The starting design is a 64-residue minibinder that lays its first strand and first helix against a DUF4399 domain-containing protein from Cyanophyceae. All structures and binding outcomes described here are computed, and none is measured by experiment.

Target sequence: MIQKHWLAIPAIAGIALGSQLAQNHLLAHSADGGHSPISESAHHSTVEIPKGQPVPSVNLVVHPDPMDGWNLEVKVANFRFAPERISQKGSLTEGHAHLFVNGRKVTRLYGTWYYLALEPGQHKITVSLNTNQHQSLTHNGQPILDTTIVTVPQR

Starting binder: SEVEEYMLRIITLNRVSYRVVKRVVEDTKREEEDDGFDLVMKPIILPRPGYYIAFLLFKRRKEQ

Folding the sequences together gives this model.
Amino acid sequence: MIQKHWLAIPAIAGIALGSQLAQNHLLAHSADGGHSPISESAHHSTVEIPKGQPVPSVNLVVHPDPMDGWNLEVKVANFRFAPERISQKGSLTEGHAHLFVNGRKVTRLYGTWYYLALEPGQHKITVSLNTNQHQSLTHNGQPILDTTIVTVPQR
Amino acid sequence: SEVEEYMLRIITLNRVSYRVVKRVVEDTKREEEDDGFDLVMKPIILPRPGYYIAFLLFKRRKEQ
Repeated sequence: MIQKHWLAIPAIAGIALGSQLAQNHLLAHSADGGHSPISESAHHSTVEIPKGQPVPSVNLVVHPDPMDGWNLEVKVANFRFAPERISQKGSLTEGHAHLFVNGRKVTRLYGTWYYLALEPGQHKITVSLNTNQHQSLTHNGQPILDTTIVTVPQR
Repeated sequence: SEVEEYMLRIITLNRVSYRVVKRVVEDTKREEEDDGFDLVMKPIILPRPGYYIAFLLFKRRKEQ
């Protein structure tokens, strides 16, 4: 299958980037997974948001691309993508997101928009919030994440 | 079926310096190594107007 990748972002949440700024992405492929790589990590850890602090949240919106594929919009609140602070002490309100397709980690995200090519069929797409120390954020014992099902039509 | 083939990670970093990109790439490498994957080539970092794209190619490490 020949991968097409181009940036067609109908709405760029990072307006500071300007309309002429384009992200070129190689297509991420979902792979079958009998086991989630996240649950199998020996050093996987979580961090609970303390009471009385603003709670980070994430909302995943999936948009059909006008030409081909899908544009993920990862909306965060009380949280900031912070690649520039990777070598600094962590905070519970900054870090990155992990993108999962059908339970398999595809990449980490440091921005609102991500292009995704999907094969025909049904796909479960999940984004979860993580500190720069790779701890999954939890609130009331639950991971801070959002999941969307995308059905790609057969040709 | 077992997915033991190659795994590609693509990271886009907007409005950051090359130094930050290198640190994110190194941190991603370490995270995936901790998860049982080995880099199979040097990461590729492509400079673009106002952003960078980084490509990391891994292969699942065989346990035994």

On the binder's strand, R9 rests on target V106 and hydrogen-bonds to the backbone of target K105, close to that lysine's positive charge. Binder I10 makes a backbone hydrogen bond to target T107, while I11 and L13 cover target Y110. On the helix, V20 and V24 sit on a patch formed by target P83, E84, I86 and Y110. Further along, binder D27 and E31 each engage target R108 and H134, and E31 and E32 form salt bridges with target K105.

The mutant S1T/T12V leaves predicted binding unchanged. Although the pose shifts, position 1 still has no lasting contact, and valine at 12 grazes target Y110 as threonine does. The starting design remains the running best.

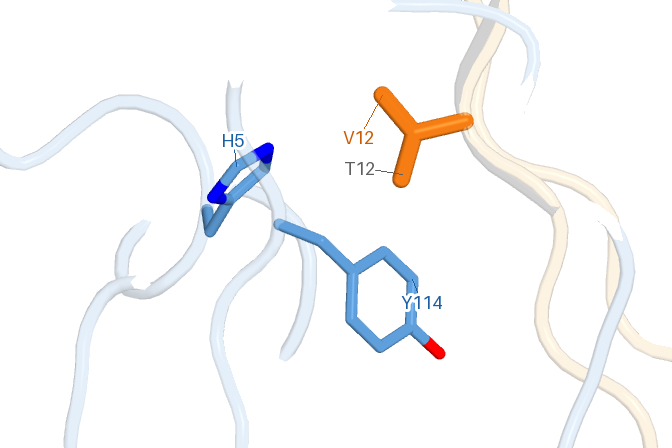
T12V near target H5 and Y114, with the old binder laid onto the new pose, the old side chain in gray, the new in orange and target residues in blue. Throughout, dashed lines are the polar contacts of just the one model drawn; only those that persist from model to model count as bonds in the text.

With I10K/E31Q, the modelled interaction gets weaker, and the binder cannot be placed reliably. Lysine puts a charge on the strand where it meets target T107, while glutamine removes the charge that pairs with target K105 and R108. Either could be responsible.

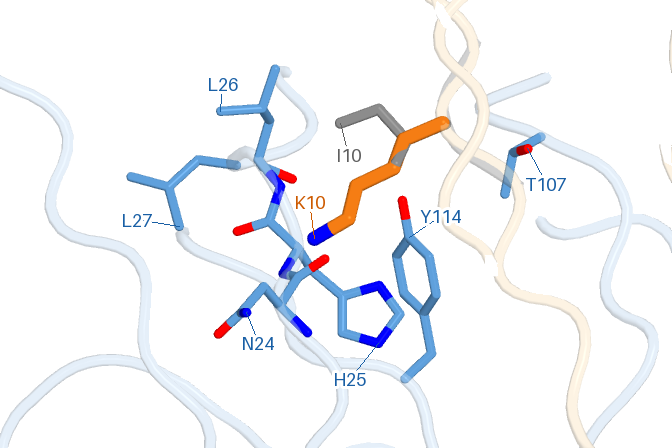
I10K on the earlier pose, near target L26, T107 and Y114.

V16F/E31G brings a predicted loss, with no dependable pose. Binder V16 only brushes target P83, whereas E31 supplies salt bridges and a hydrogen bond. Glycine can make none of these side-chain contacts and tends to loosen helices, making it a plausible cause, though the larger phenylalanine may contribute.

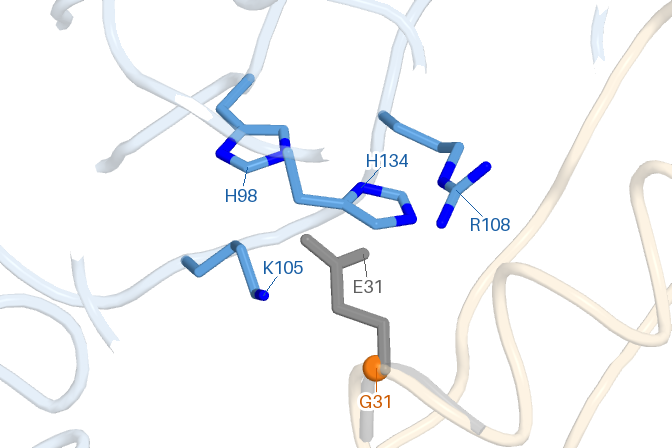
E31G on the earlier pose, among target H98, K105, R108 and H134.

Predicted binding is about the same for V16A/R23N. Alanine gives up the faint contact with target P83, and asparagine stays at the fringe of target I86. The pose moves and binder I11 leaves target Y110, suggesting that these contacts carry little weight.

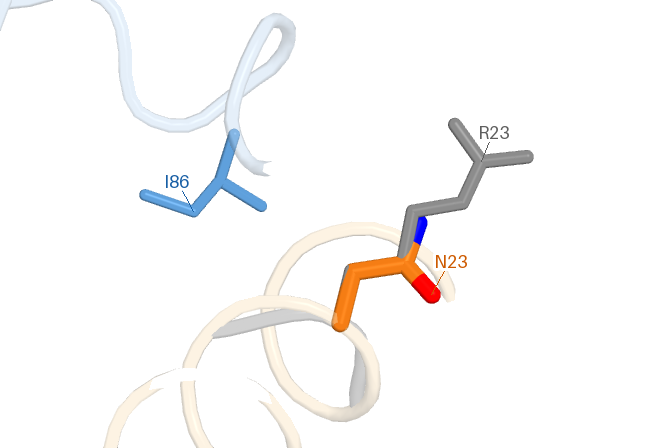
R23N beside target I86, with the old binder laid onto the new pose.

N14Y/P49V is predicted to destabilize the complex. Neither original residue has a steady partner on the target, and the mutant's placement is uncertain, so the contacts do not explain the loss.

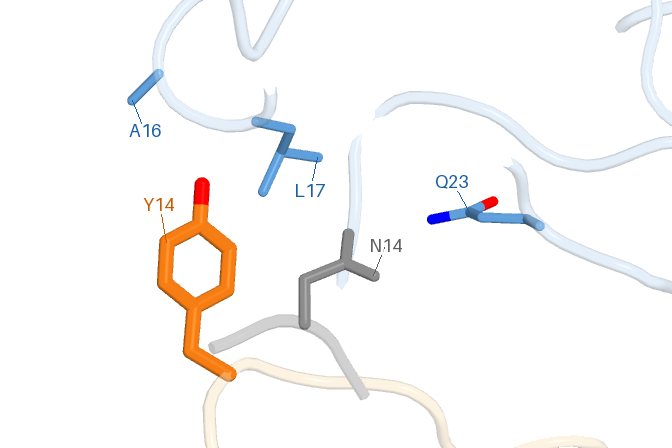
N14Y on the earlier pose, near target A16, L17 and Q23.

For V3E/V20Y, predicted binding is reduced, and no clear pose emerges. Binder V3 merely skims target D32, but V20 fits against target P83 and E84. Tyrosine may be too large for that site, although the pair does not isolate its effect.

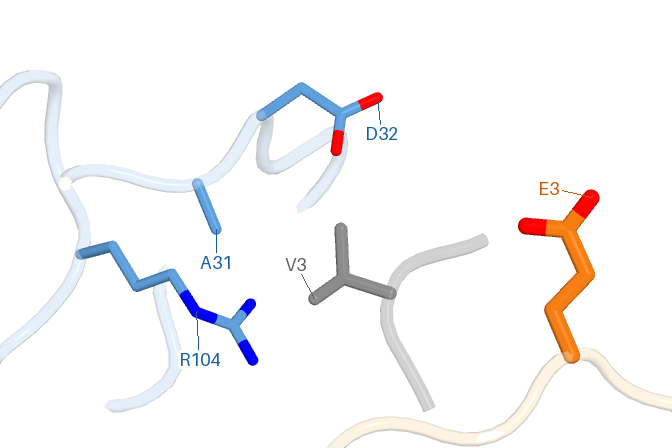
V3E on the earlier pose, near target A31, D32 and R104.

I10H/L13M weakens the modelled interaction and leaves the binding mode unresolved. Histidine replaces a hydrophobic, strand-favoring residue beside target T107, and methionine puts a more flexible chain where leucine lies on target P83 and Y110. Either might loosen the strand's fit.

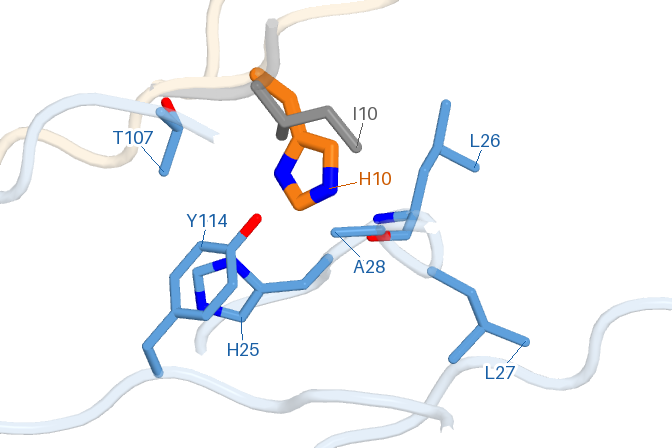
I10H on the earlier pose, near target L26, T107 and Y114.

A predicted loss also follows L13M/D27E, for which no trustworthy pose is found. Glutamate keeps the charge of binder D27, but its extra length may disturb the bonds to target R108 and H134. L13M is shared with the previous mutant, which casts suspicion on it without proving it harmful.

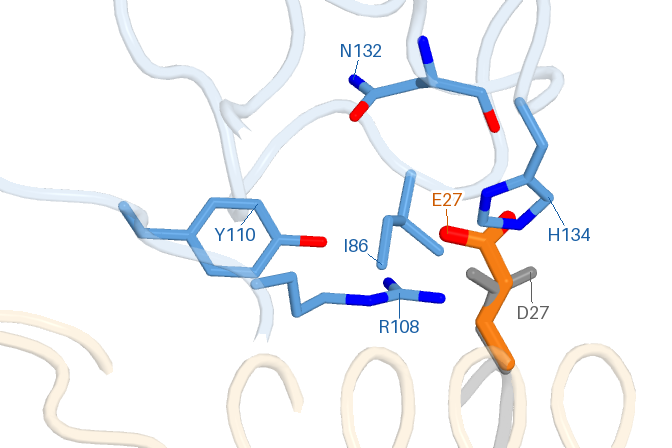
D27E on the earlier pose, among target I86, R108 and H134.

R9E/R15S reduces predicted binding. Binder R15 has no stable contact, and an acid at position 9 might be expected to relieve repulsion from target K105, yet the binder finds no settled position. Glutamate may be a poor partner for the nonpolar target V106, on which the arginine rests.

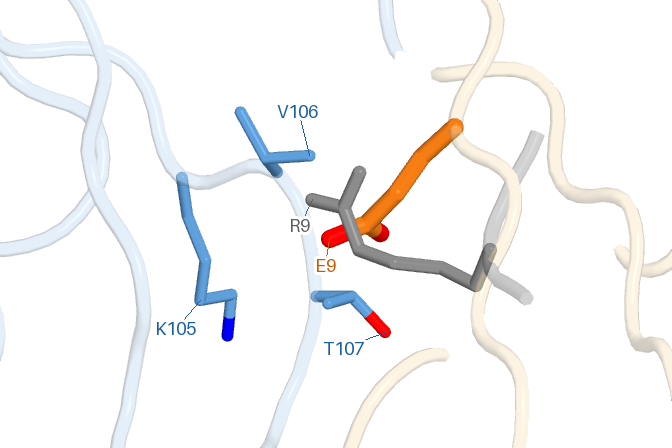
R9E on the earlier pose, beside target K105, V106 and T107.

V3L/D27R is predicted to destabilize the complex, and its pose is uncertain. Position 3 is peripheral beforehand, whereas arginine at 27 removes the acid paired with target R108 and adds bulk beside target I86. That may be costly in this design, but the two replacements cannot be separated.

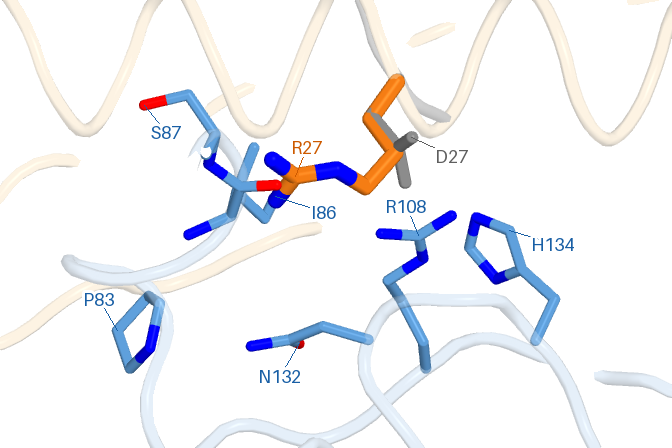
D27R on the earlier pose, among target I86, R108 and H134.

D35V/F55L makes no appreciable difference to predicted binding. Position 35 loses its light contacts with target S41 and K105, position 55 remains without a steady partner, and a shift brings binder L8 onto target Q23. The running best is still the starting design.

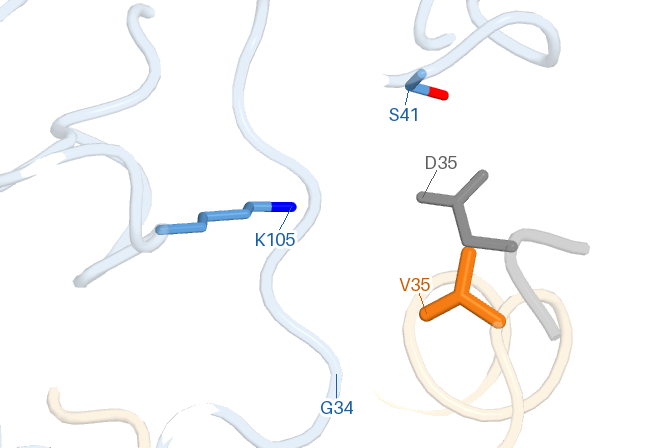
D35V near target G34, S41 and K105.

With V3E/M7T, the modelled interaction gets much stronger. Position 3 loses its faint contact with target D32, threonine at 7 just reaches target Q23, and the pose shifts so that binder Y51 meets target A8. These modest changes do not readily explain so large a gain. The result does make V20Y the likelier cause of the V3E/V20Y loss. Both replacements are carried forward in the new running best.

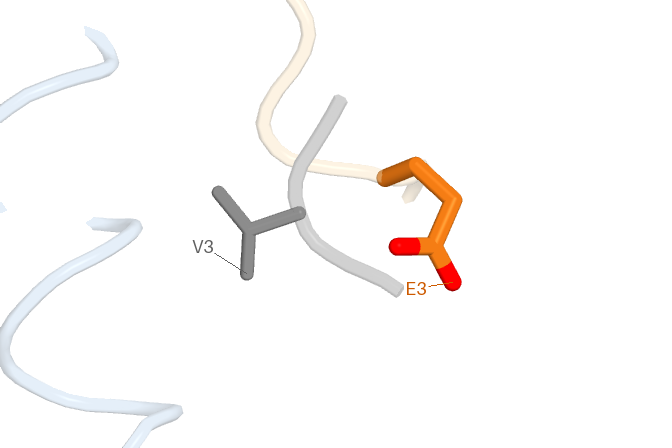
V3E with the old binder laid onto the new pose and no target residue near enough to draw.

T7M/R9L gives a large predicted gain. The restored methionine only grazes target K105. Leucine gives up arginine's hydrogen bonds to the backbone of target K105 and V106 but still lies against both residues, plausibly offering nonpolar contact without charge repulsion. As the pose adjusts, binder I10 settles against target Q20 and Q23 and forms a main-chain hydrogen bond with target V106, as paired strands do. Binder I11, V24 and E31 lose their respective links to target Y110, P83 and K105. This mutant becomes the running best.

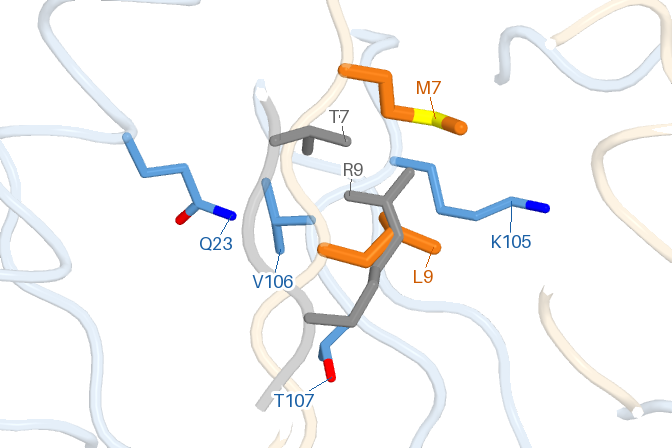
R9L and T7M near target Q23, K105, V106 and T107.

Predicted binding is sharply reduced by E5D/I10G. The shorter aspartate loses the salt bridge that binder E5 now makes with target R104. Glycine keeps backbone bonds to target V106 and T107, but loses the one to target Y114 and all of isoleucine's packing against target S19, Q20 and Q23. Binder I11 returns to target Y110, yet this and the backbone pairing apparently cannot make up for the lost contacts.

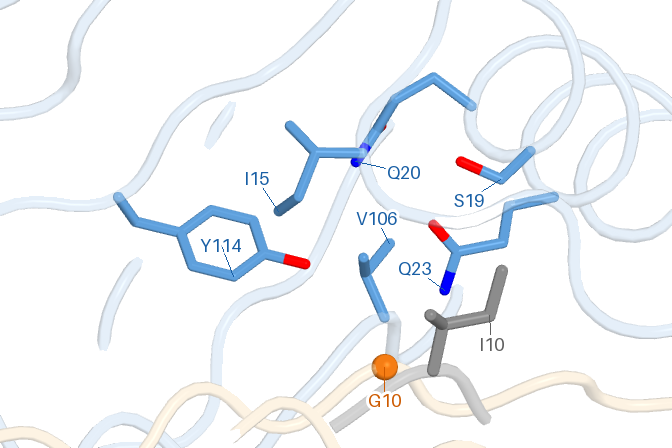
I10G among target S19, Q20, Q23, V106 and Y114.

T12Y/L13K produces a large predicted loss and no credible pose. Lysine places a charge where leucine covers the ring of target Y110, which is likely unfavorable. Tyrosine could also crowd position 12, where threonine only skims target Y114.

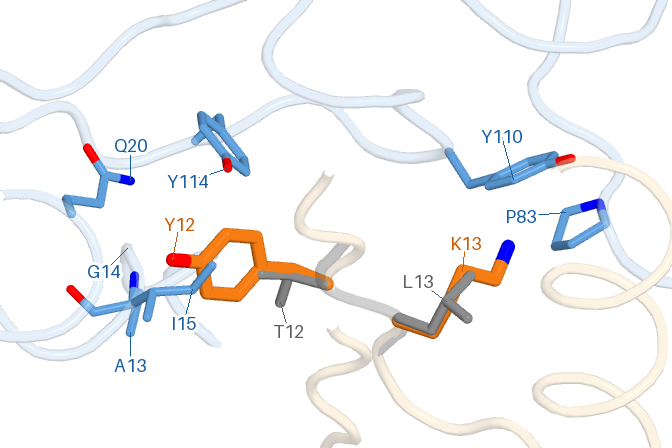
T12Y and L13K on the earlier pose, near target P83, Y110 and Y114.

For E5T/L8I, the modelled interaction holds steady. Threonine loses the salt bridge to target R104, while isoleucine keeps the contacts with target Q23 and adds target A22 and L26. In the shifted pose, binder E3 reaches target L26, H29 and R104, and binder I53 leaves target I15. The salt bridge thus seems replaceable, pointing to I10G in the E5D/I10G loss, although the new contacts may be compensating here.

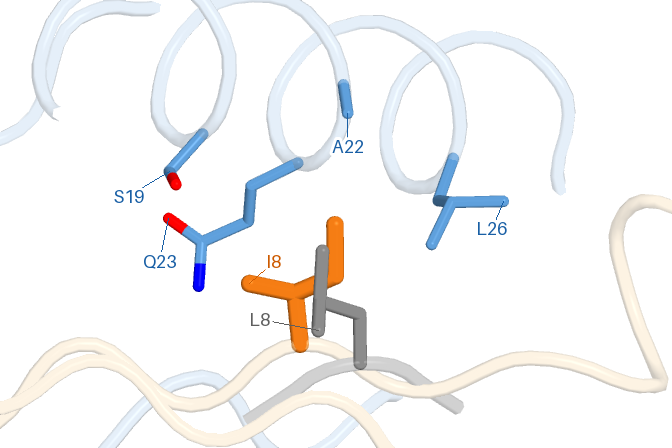
L8I among target S19, A22, Q23 and L26.

E4L/F55H leaves predicted binding essentially unchanged. Position 4 loses its main-chain hydrogen bond with target A31, while histidine keeps a ring against target S19 and adds a hydrogen bond to it. The effects may cancel, or both may be small.

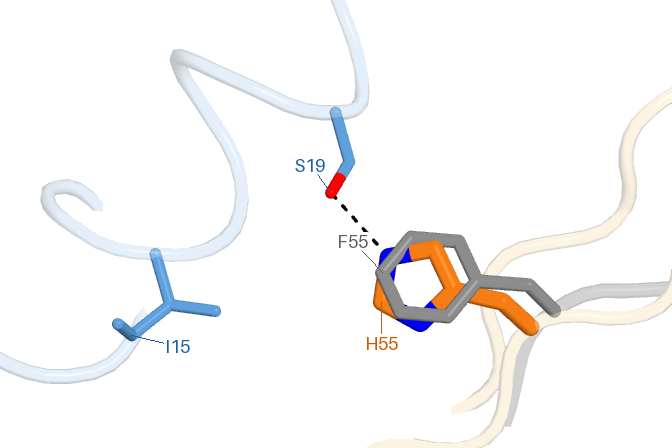
F55H beside target I15 and S19.

V24R/F55V is predicted to destabilize the complex greatly, and the binder has no well-defined placement. Arginine brings a long, charged chain to where valine nestles against target I86 and Y110, a probable mismatch. Removing the ring that lies on target S19 may add to the cost.

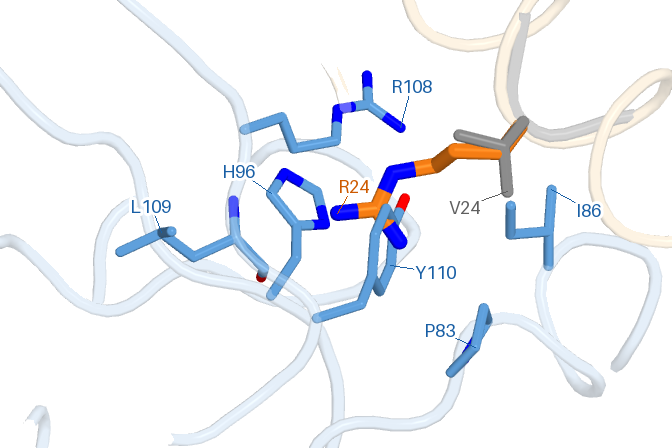
V24R on the earlier pose, among target P83, I86, R108 and Y110.

D27K/E31D yields neither a predicted gain nor a loss. Lysine still lies on target I86 but loses the bonds to target R108 and H134. Aspartate at 31 retains the salt bridge to target R108, though not the hydrogen bonds to target H98 and H134. As the pose shifts, binder E3 gains contacts with target L26 and R104 and binder M7 with target K105, while binder T28 and I53 lose theirs with target R108 and I15. One acid facing that arginine may therefore suffice in this design. Neither replacement is kept.

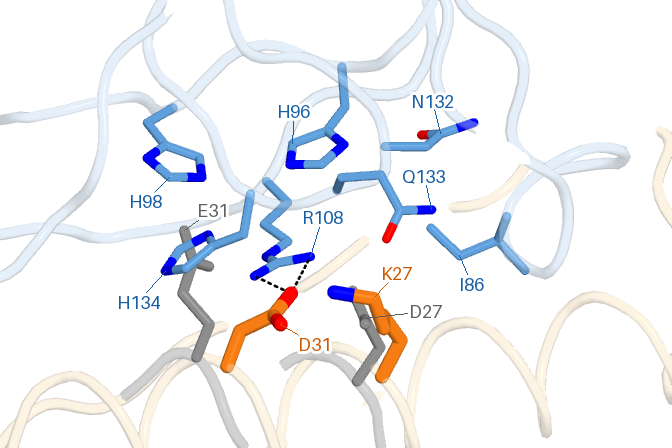
E31D and D27K among target I86, H98, R108 and H134.

The best design overall is the one reached with T7M/R9L. Because position 7 returns to methionine, it differs from the start only by V3E/R9L, yet its predicted binding is greatly improved and its interface is modelled with confidence.

Final binder: SEEEEYMLLIITLNRVSYRVVKRVVEDTKREEEDDGFDLVMKPIILPRPGYYIAFLLFKRRKEQ

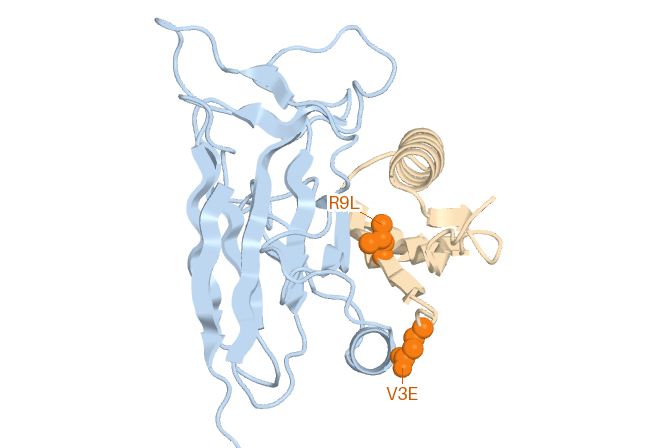
The final complex, with the target in pale blue, the binder in pale orange and the V3E/R9L side chains as orange spheres.

The predictions favor a binder whose strand pairs with the target at V106 and T107 and presents hydrophobic side chains: L9 against target K105 and V106, I10 against target S19, Q20 and Q23, and L13 on target Y110. On the helix, they favor compact nonpolar residues at 20 and 24 for the patch around target P83, I86 and Y110. Beyond these, the best design offers acids to target R108 and K105, and the evidence for keeping one is strongest at binder position 31. Glutamate at binder position 3 accompanies the predicted gain, though its role is unclear, while positions 4, 5, 35 and 55 tolerate some change.

The replacements to avoid, inferred in every case from paired changes, are bulk or charge at binder positions 20 and 24, glutamate at 9, glycine or polar residues at 10, departures from leucine at 13, and removal of the negative charge at 31.